Side-chain swaps in a minibinder against a LIC12192 family protein

The surface that the binder covered was a stretch of helices and loops, with hydrophobic side chains set among charged and polar ones. It belonged to a sporadic carbohydrate cluster protein of the LIC12192 family from Pseudomonadota, and the sequence used may be only one domain of it. Nothing was tested at the bench: all structures and effects on binding were computed.

Target sequence: MSGFQGYVTSRPVQGFRVPQHVQNLVIRDYCQAHGMGYILSGTEYAIPGSFLMLNQMVNRLDQLDGIVLYSLFQLPEEASVRRNIYEEFLNRDKSIHFAVEALCLATRTDLQRIEDIWSVHLVMRDSPDIQDQL

Starting binder, 79 residues: SKKRRKELATLYLKAMGLDDDEIEEVRKMLKNKDDDWNIDDPKKARLQFFKKFAKSLLKFLKNLSDDDVEKALKKLKKR

A model of the two together, with the target as the first chain:
Amino acid sequence: MSGFQGYVTSRPVQGFRVPQHVQNLVIRDYCQAHGMGYILSGTEYAIPGSFLMLNQMVNRLDQLDGIVLYSLFQLPEEASVRRNIYEEFLNRDKSIHFAVEALCLATRTDLQRIEDIWSVHLVMRDSPDIQDQL
Amino acid sequence: SKKRRKELATLYLKAMGLDDDEIEEVRKMLKNKDDDWNIDDPKKARLQFFKKFAKSLLKFLKNLSDDDVEKALKKLKKR
Repeated sequence: MSGFQGYVTSRPVQGFRVPQHVQNLVIRDYCQAHGMGYILSGTEYAIPGSFLMLNQMVNRLDQLDGIVLYSLFQLPEEASVRRNIYEEFLNRDKSIHFAVEALCLATRTDLQRIEDIWSVHLVMRDSPDIQDQL
Repeated sequence: SKKRRKELATLYLKAMGLDDDEIEEVRKMLKNKDDDWNIDDPKKARLQFFKKFAKSLLKFLKNLSDDDVEKALKKLKKR
């Protein structure tokens, strides 16, 4: 049965943690609002830098209509790694969705908008005020 | 300027999927010190994310140079 598998993580996003049940609440609501079949979310490993669950879901993408992440910022921080993931969806004519941001990558024209948001995010993360939490 | 930073924050929140009503609700939520995630309404759960995000965004924009504010406004207005 096809559908969209959710993706959540216990690691911080934008500098704060979101309980996984809250992430799933938002993902399920997104799927319902868009008439998308929801498949029980994969939970990413808590170890910093892990994308094992995300990669497993991408590897089975032929069995899905796409993936719904809780937030865009749960993708890998390196742009080349994100681009490889995007290409997996685009080359298979599948879509990737970001429930909090209500954004979708389904065509190549979506790439520029999504990556512009990422470029601002990375500047914010490298800001002296954010890094001065030490 | 303060007005241009507020405009930039609004444009960035719109780029992240919020409409005008949602942005106004986030402004109201910023007055509330409670950061609790005990939320069963999916719309409020989504906006709680943006409340916390907006706190970080406003701190960042306060310290951003005027030149960088204008560059960001130009980039976001093309969208």

Each design made one or two swaps in the current lead, initially the starting binder, and was compared with it.

The first design changed alanine 72 to serine in the binder's fourth helix, where the alanine had no steady hold on the target. With serine installed, the binder was predicted to be equivalent. Serine made no lasting contact either, so its hydroxyl apparently had little to offer, and alanine stayed.

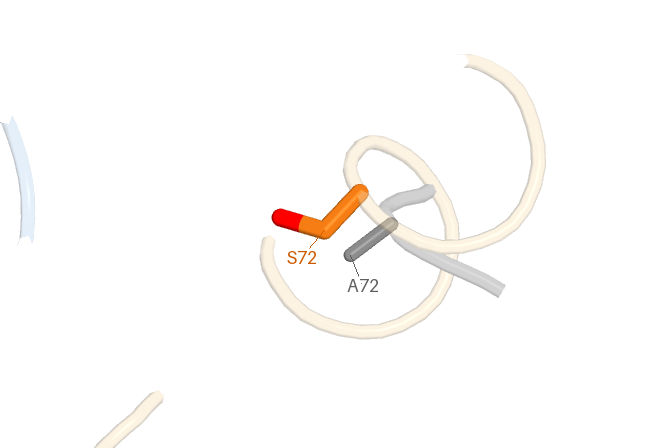
Alanine 72 to serine, with no target residue near enough to draw; close-ups show old side chains in gray, new ones in orange and target residues in blue. Throughout, dashed lines are the polar contacts of just the one model drawn; only those that persist from model to model count as bonds in the text.

Next came serine 56 to threonine in the third helix and arginine 79 to valine at the binder's tail. The serine had grazed the target's Gln14, and the arginine had rested on its Gln112. The pair strengthened predicted binding and became the current lead. Thr56 still only brushed Gln14, while Val79 settled against the target's Arg113 and Ile117. Valine may have offered Ile117 a hydrophobic partner while removing a positive charge near Arg113, though neither swap was tested alone.

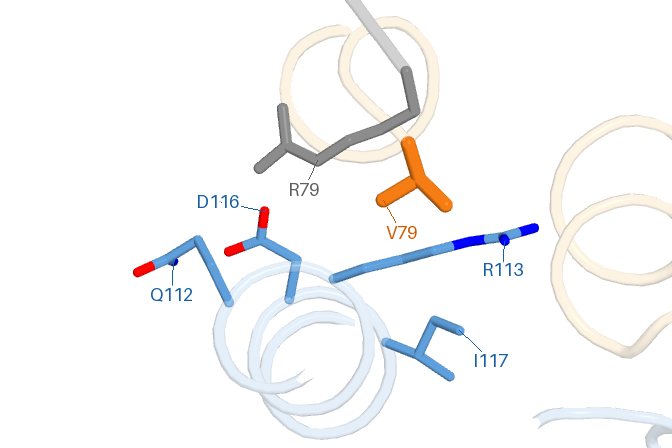
Arginine 79 to valine, with the target's Gln112, Arg113, Asp116 and Ile117.

Tyrosine 12 to histidine, in the first helix, was paired with tryptophan 37 to tyrosine, in a loop. The tyrosine had lain on the target's Val120, His121 and Met124, and the tryptophan on its Phe16, Val18, Pro19 and Val22. Once these swaps were made, the binder was expected to bind far more loosely. His12 hydrogen-bonded to the target's His121 but lost Val120, and Tyr37 found no stable contact. Uncovering the tryptophan's hydrophobic patch was a likely cost, and both swaps were dropped.

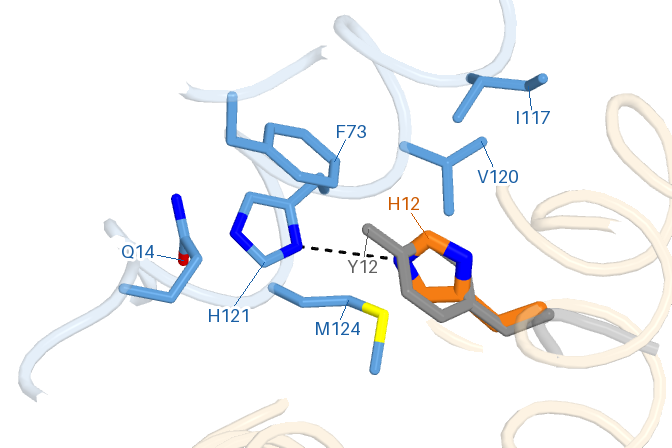
Tyrosine 12 to histidine, with the target's Gln14, Phe73, Ile117, Val120, His121 and Met124.

Aspartate 40 to glutamine altered a loop residue that only skimmed the target's Leu25. With glutamine in place, the modelled binder proved about as good as before. The contact stayed marginal, suggesting that the charge mattered little here, and the current lead stood.

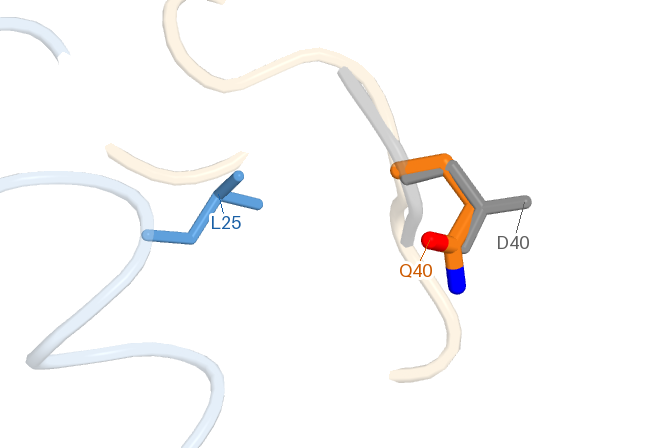
Aspartate 40 to glutamine, beside the target's Leu25.

Another design combined alanine 15 to tyrosine in the first helix with phenylalanine 50 to valine in the third. These had sat against the target's Ile117 and Val100, respectively. The swaps greatly weakened predicted binding and were discarded. Tyr15 added contact with the target's Arg113 and a hydrogen bond to its Asp116, but Val50 hardly reached Val100, and the binder's Met16 lost the target's Phe73. The larger ring may have displaced the first helix, the smaller valine may have left a gap, or both.

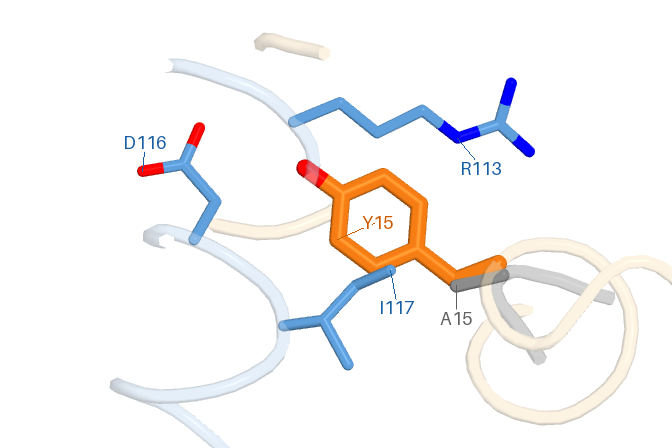
Alanine 15 to tyrosine, with the target's Arg113, Asp116 and Ile117.

Phenylalanine 49 to glutamine and lysine 52 to arginine both fell in the third helix. The phenylalanine had nestled among the target's Val13, Phe16, Tyr70, Ser71 and Val100, and the lysine had leaned on Phe16. With both adopted, the binder was predicted to hold on more loosely, so neither was kept. Arg52 retained the lysine's contact, but Gln49 touched only Tyr70, with a hydrogen bond, and Val100, and the whole binder shifted. An amide was probably a poor substitute for a ring in this largely hydrophobic pocket.

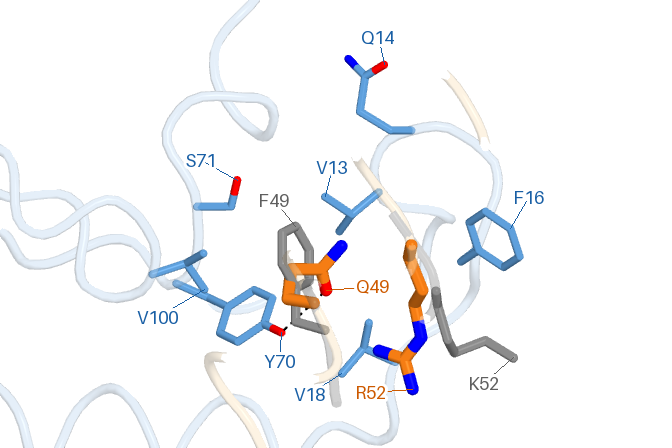
Phenylalanine 49 to glutamine and lysine 52 to arginine, with the target's Val13, Gln14, Phe16, Val18, Tyr70, Ser71 and Val100.

The same pocket was involved in phenylalanine 49 to glutamate, made alongside alanine 72 to valine, where the alanine now just reached the target's Val120. This design was predicted to be a far inferior binder and was set aside. It could not be placed on the target with confidence, so no new contacts could be read. Burying a charge would plausibly cost even more than burying an amide, although the valine could have contributed.

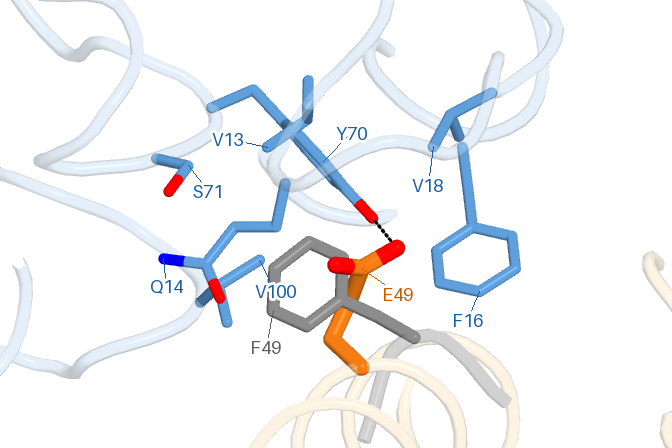
Phenylalanine 49 to glutamate, with the target's Val13, Gln14, Phe16, Val18, Tyr70, Ser71 and Val100.

Aspartate 40 to threonine returned to the loop position at the edge of the target's Leu25. The swap left predicted binding essentially unchanged and was not retained. Like glutamine, threonine only grazed the leucine, as would suit a position on the rim of the interface.

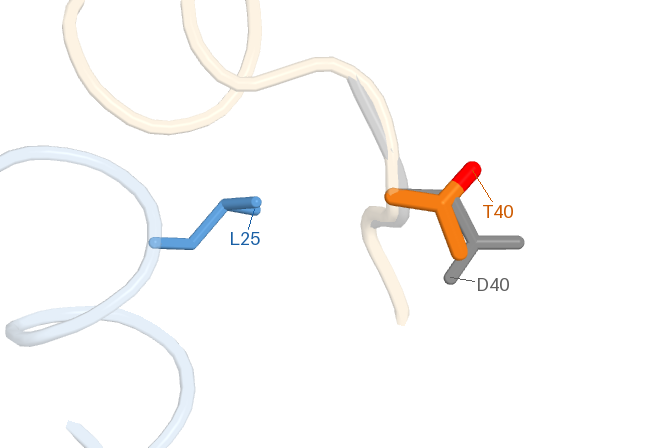
Aspartate 40 to threonine, beside the target's Leu25.

Phenylalanine 53 to tryptophan, in the third helix, came with leucine 76 to phenylalanine, in the fourth. The old residues had touched the target's Gln14 and Phe16, and its Val120, respectively. Once both were introduced, the binder was expected to bind less tightly, and they went no further. Trp53 traded Phe16 for the target's Met124, Phe76 made no steady contact, and the binder's Ala15 and Leu64 lost their partners. One or both rings may have been too bulky for the existing fit.

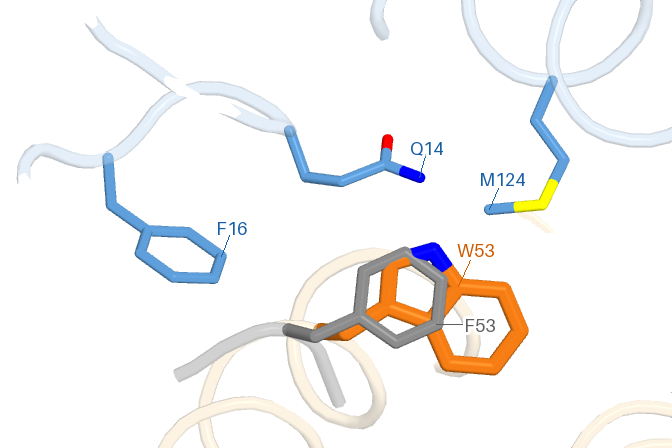
Phenylalanine 53 to tryptophan, with the target's Gln14, Phe16 and Met124.

The following design changed methionine 16 to leucine in the first helix and lysine 75 to threonine in the fourth. The methionine had lain against the target's Phe73 and Glu101, and the lysine along its Asp116, Ser119 and Val120. With these installed, the binder was predicted to be superior, and it became the current lead. Leu16 kept the same partners, Thr75 kept Asp116 and Val120, and the binder's Lys78 gained a salt bridge to Asp116. Leucine may have filled its site with less flexibility, or the shorter threonine may have made room for Lys78; the two could not be separated.

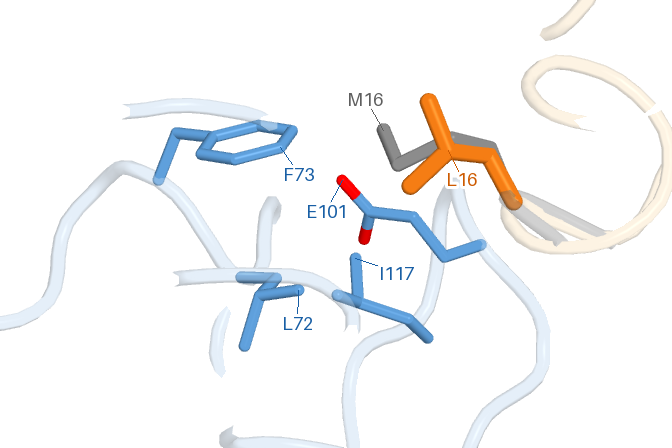
Methionine 16 to leucine, with the target's Leu72, Phe73, Glu101 and Ile117.

Leucine 16 to alanine then trimmed that side chain against the target's Phe73 and Glu101. The swap weakened computed binding, and leucine stayed. Ala16 lost Phe73 and scarcely met the target's Val100 and Glu101, suggesting that the site needed a longer hydrophobic side chain.

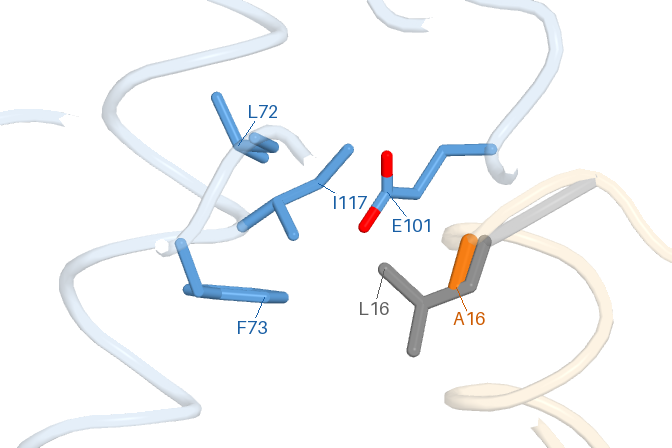
Leucine 16 to alanine, with the target's Leu72, Phe73, Glu101 and Ile117.

Leucine 64 to phenylalanine altered a loop residue resting on the target's Val123 and Met124, while lysine 78 to phenylalanine replaced the fourth-helix partner of its Asp116. With this pair adopted, the binder was predicted to bind more loosely, and the current lead held. Phe64 kept the leucine's contacts, but Phe78 found none that lasted. The missing salt bridge was the likelier cause, though it was not isolated.

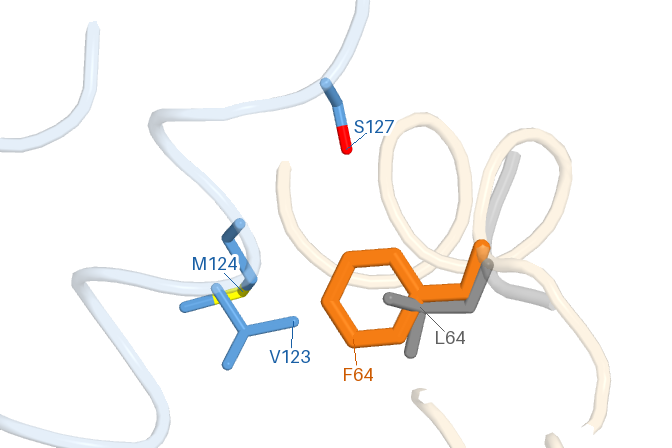
Leucine 64 to phenylalanine, with the target's Val123, Met124 and Ser127.

Phenylalanine 60 to glutamine replaced a third-helix ring that lay on the target's Met124 and Arg125. With glutamine installed, the modelled binder proved superior and took over as the current lead. Gln60 stayed against Met124 and hydrogen-bonded to the target's Gln14, while the binder's Phe53 gained contact with the target's Phe16 and Phe73. An amide seemed to suit this partly polar spot, and may have let the helix seat better.

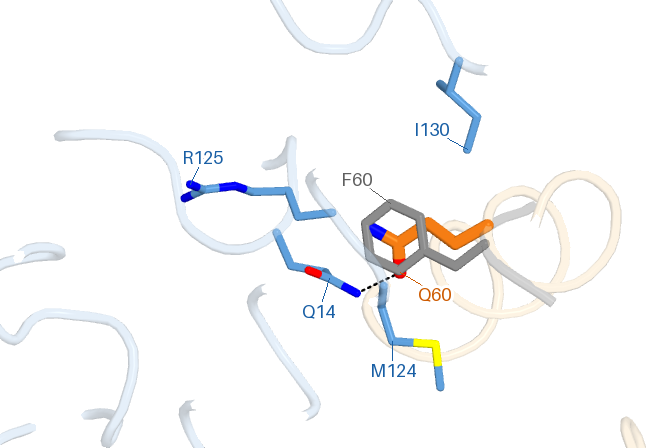
Phenylalanine 60 to glutamine, with the target's Gln14, Met124, Arg125 and Ile130.

Leucine 16 to phenylalanine was combined with proline 42 to glutamine, early in the third helix. The leucine had touched the target's Phe73 and Glu101, and the proline its Leu25 and Asp29. The swaps sharply weakened predicted binding and were dropped. The new ring also reached the target's Leu103 and Ile117, but the binder's Ala15 lost Ile117, and Gln42 gave up Leu25 while hydrogen-bonding to Asp29. Crowding at position 16 or the loss of proline's rigidity and packing could explain the result.

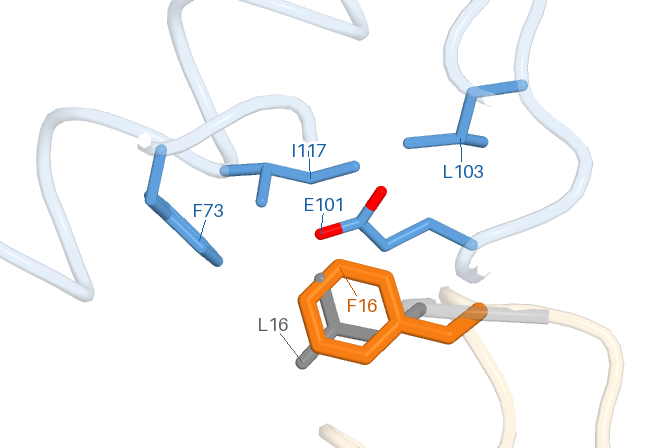
Leucine 16 to phenylalanine, with the target's Phe73, Glu101, Leu103 and Ile117.

Lysine 33 to proline and isoleucine 39 to threonine were both loop swaps. The lysine had no regular partner, and the isoleucine only brushed the target's Leu25. Once they were made, the binder was expected to bind much as before, and they were not kept. Both positions remained peripheral, which probably explained the tolerance, although the binder's Trp37 lost a hydrogen bond to the backbone of the target's Arg17.

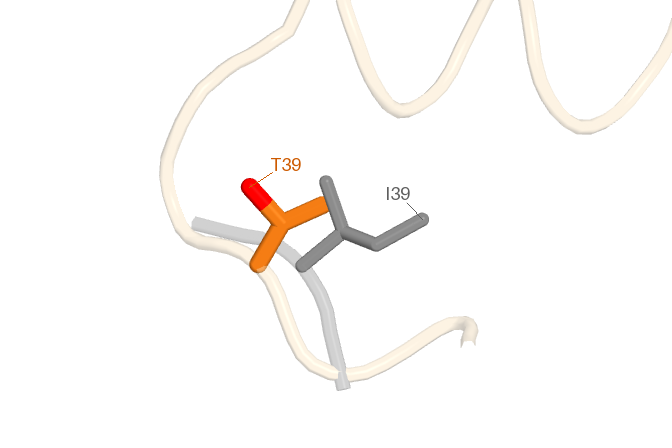
Isoleucine 39 to threonine, with no target residue near enough to draw.

Alanine 15 to serine changed the small side chain facing the target's Ile117. With serine installed, the binder was predicted to be equivalent, so alanine remained. Ser15 kept that contact, presumably because it was nearly the same size.

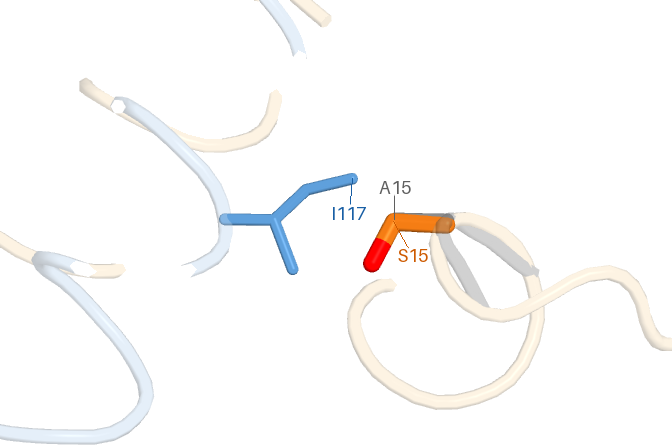
Alanine 15 to serine, beside the target's Ile117.

Leucine 64 to methionine revisited the loop over the target's Val123 and Met124. The swap left computed binding about the same and was not carried forward. Met64 kept Met124 and exchanged Val123 for the target's Ser127, apparently an even trade.

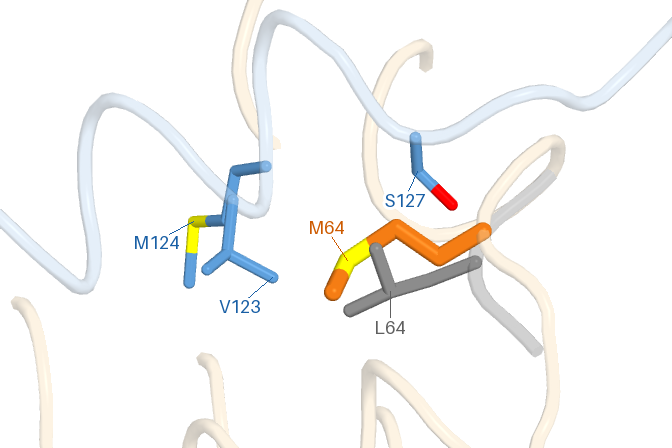
Leucine 64 to methionine, with the target's Val123, Met124 and Ser127.

Lysine 52 to leucine was paired with valine 79 to leucine. The lysine had leaned on the target's Phe16, and the valine on its Arg113, Asp116 and Ile117. With both adopted, the binder was predicted to bind as before, and the current lead stood. Leu52 still met Phe16, suggesting that lysine's carbon chain had supplied that contact. Leu79 lost only Ile117, so that contact may not have been essential.

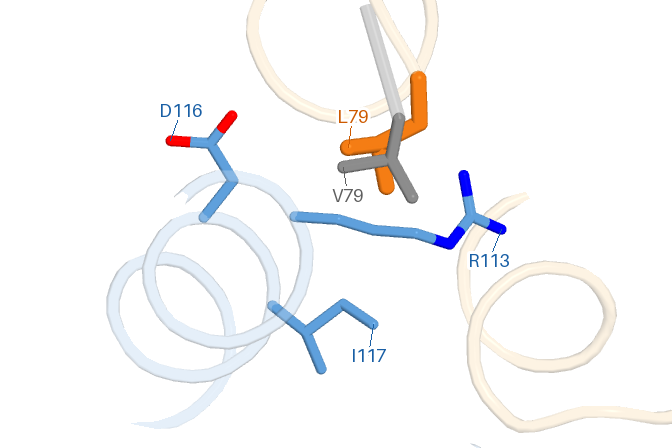
Valine 79 to leucine, with the target's Arg113, Asp116 and Ile117.

Glutamine 60 to phenylalanine came with asparagine 63 to glutamate, also in the third helix. The glutamine had bonded to the target's Gln14 and touched its Met124, while the asparagine had skimmed its Ser127 and Ile130. With these installed, the modelled binder proved inferior, and both were discarded. Phe60 lay on the target's Met124, Arg125 and Ile130, but the hydrogen bonds to Gln14 from both position 60 and the binder's Thr56 vanished. This agreed with the earlier single swap, though Glu63, now against the target's Asp129 and Ile130, may have added charge repulsion.

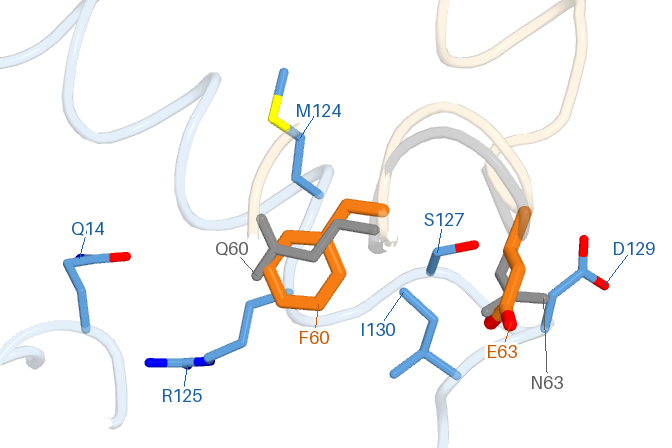
Glutamine 60 to phenylalanine and asparagine 63 to glutamate, with the target's Gln14, Met124, Arg125, Ser127, Asp129 and Ile130.

The best design overall carried methionine 16 to leucine, serine 56 to threonine, phenylalanine 60 to glutamine, lysine 75 to threonine and arginine 79 to valine. It was predicted to bind far better than the starting binder, with a confidently modelled interface.

Final binder: SKKRRKELATLYLKALGLDDDEIEEVRKMLKNKDDDWNIDDPKKARLQFFKKFAKTLLKQLKNLSDDDVEKALKTLKKV

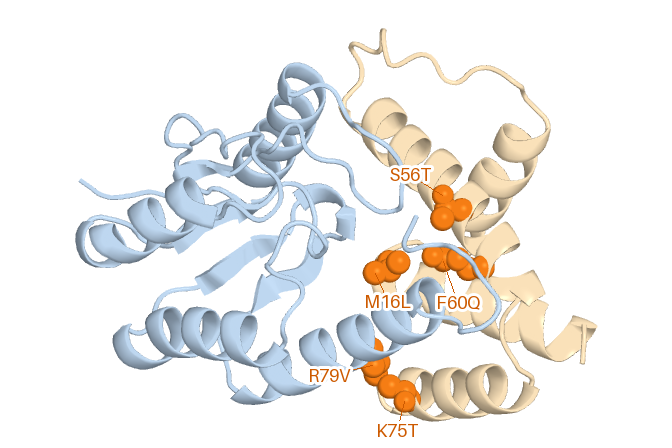
The whole final complex, with the target in pale blue, the binder in pale orange and the side chains that differ from the start as orange spheres.

The predictions favored a binder that covered the target's hydrophobic patches with well-sized side chains. The binder's Trp37 spanned the target's Phe16, Val18, Pro19 and Val22, its Phe49 filled the pocket by Tyr70 and Val100, and its Tyr12 lay on Val120 and Met124, with Phe50, Phe53, Pro42 and Leu76 completing the packing. The evidence for keeping these came from paired swaps. Binder position 16 favored a medium hydrophobic residue against the target's Phe73, and position 15 accepted a small one against its Ile117.

At the polar edges, the predictions favored the binder's Gln60, accompanied by Thr56, bonding to the target's Gln14, and its Lys78 pairing with the target's Asp116, flanked by Thr75 and a small aliphatic residue at 79. Binder positions 33, 39, 40, 52 and 64 tolerated some change without gain. The models argued against polar or charged residues at 49, alanine at 16, phenylalanine at 60, and giving up the tryptophan or the salt bridge. Every design that added a larger aromatic ring was predicted to bind more weakly, even when that ring touched more of the target.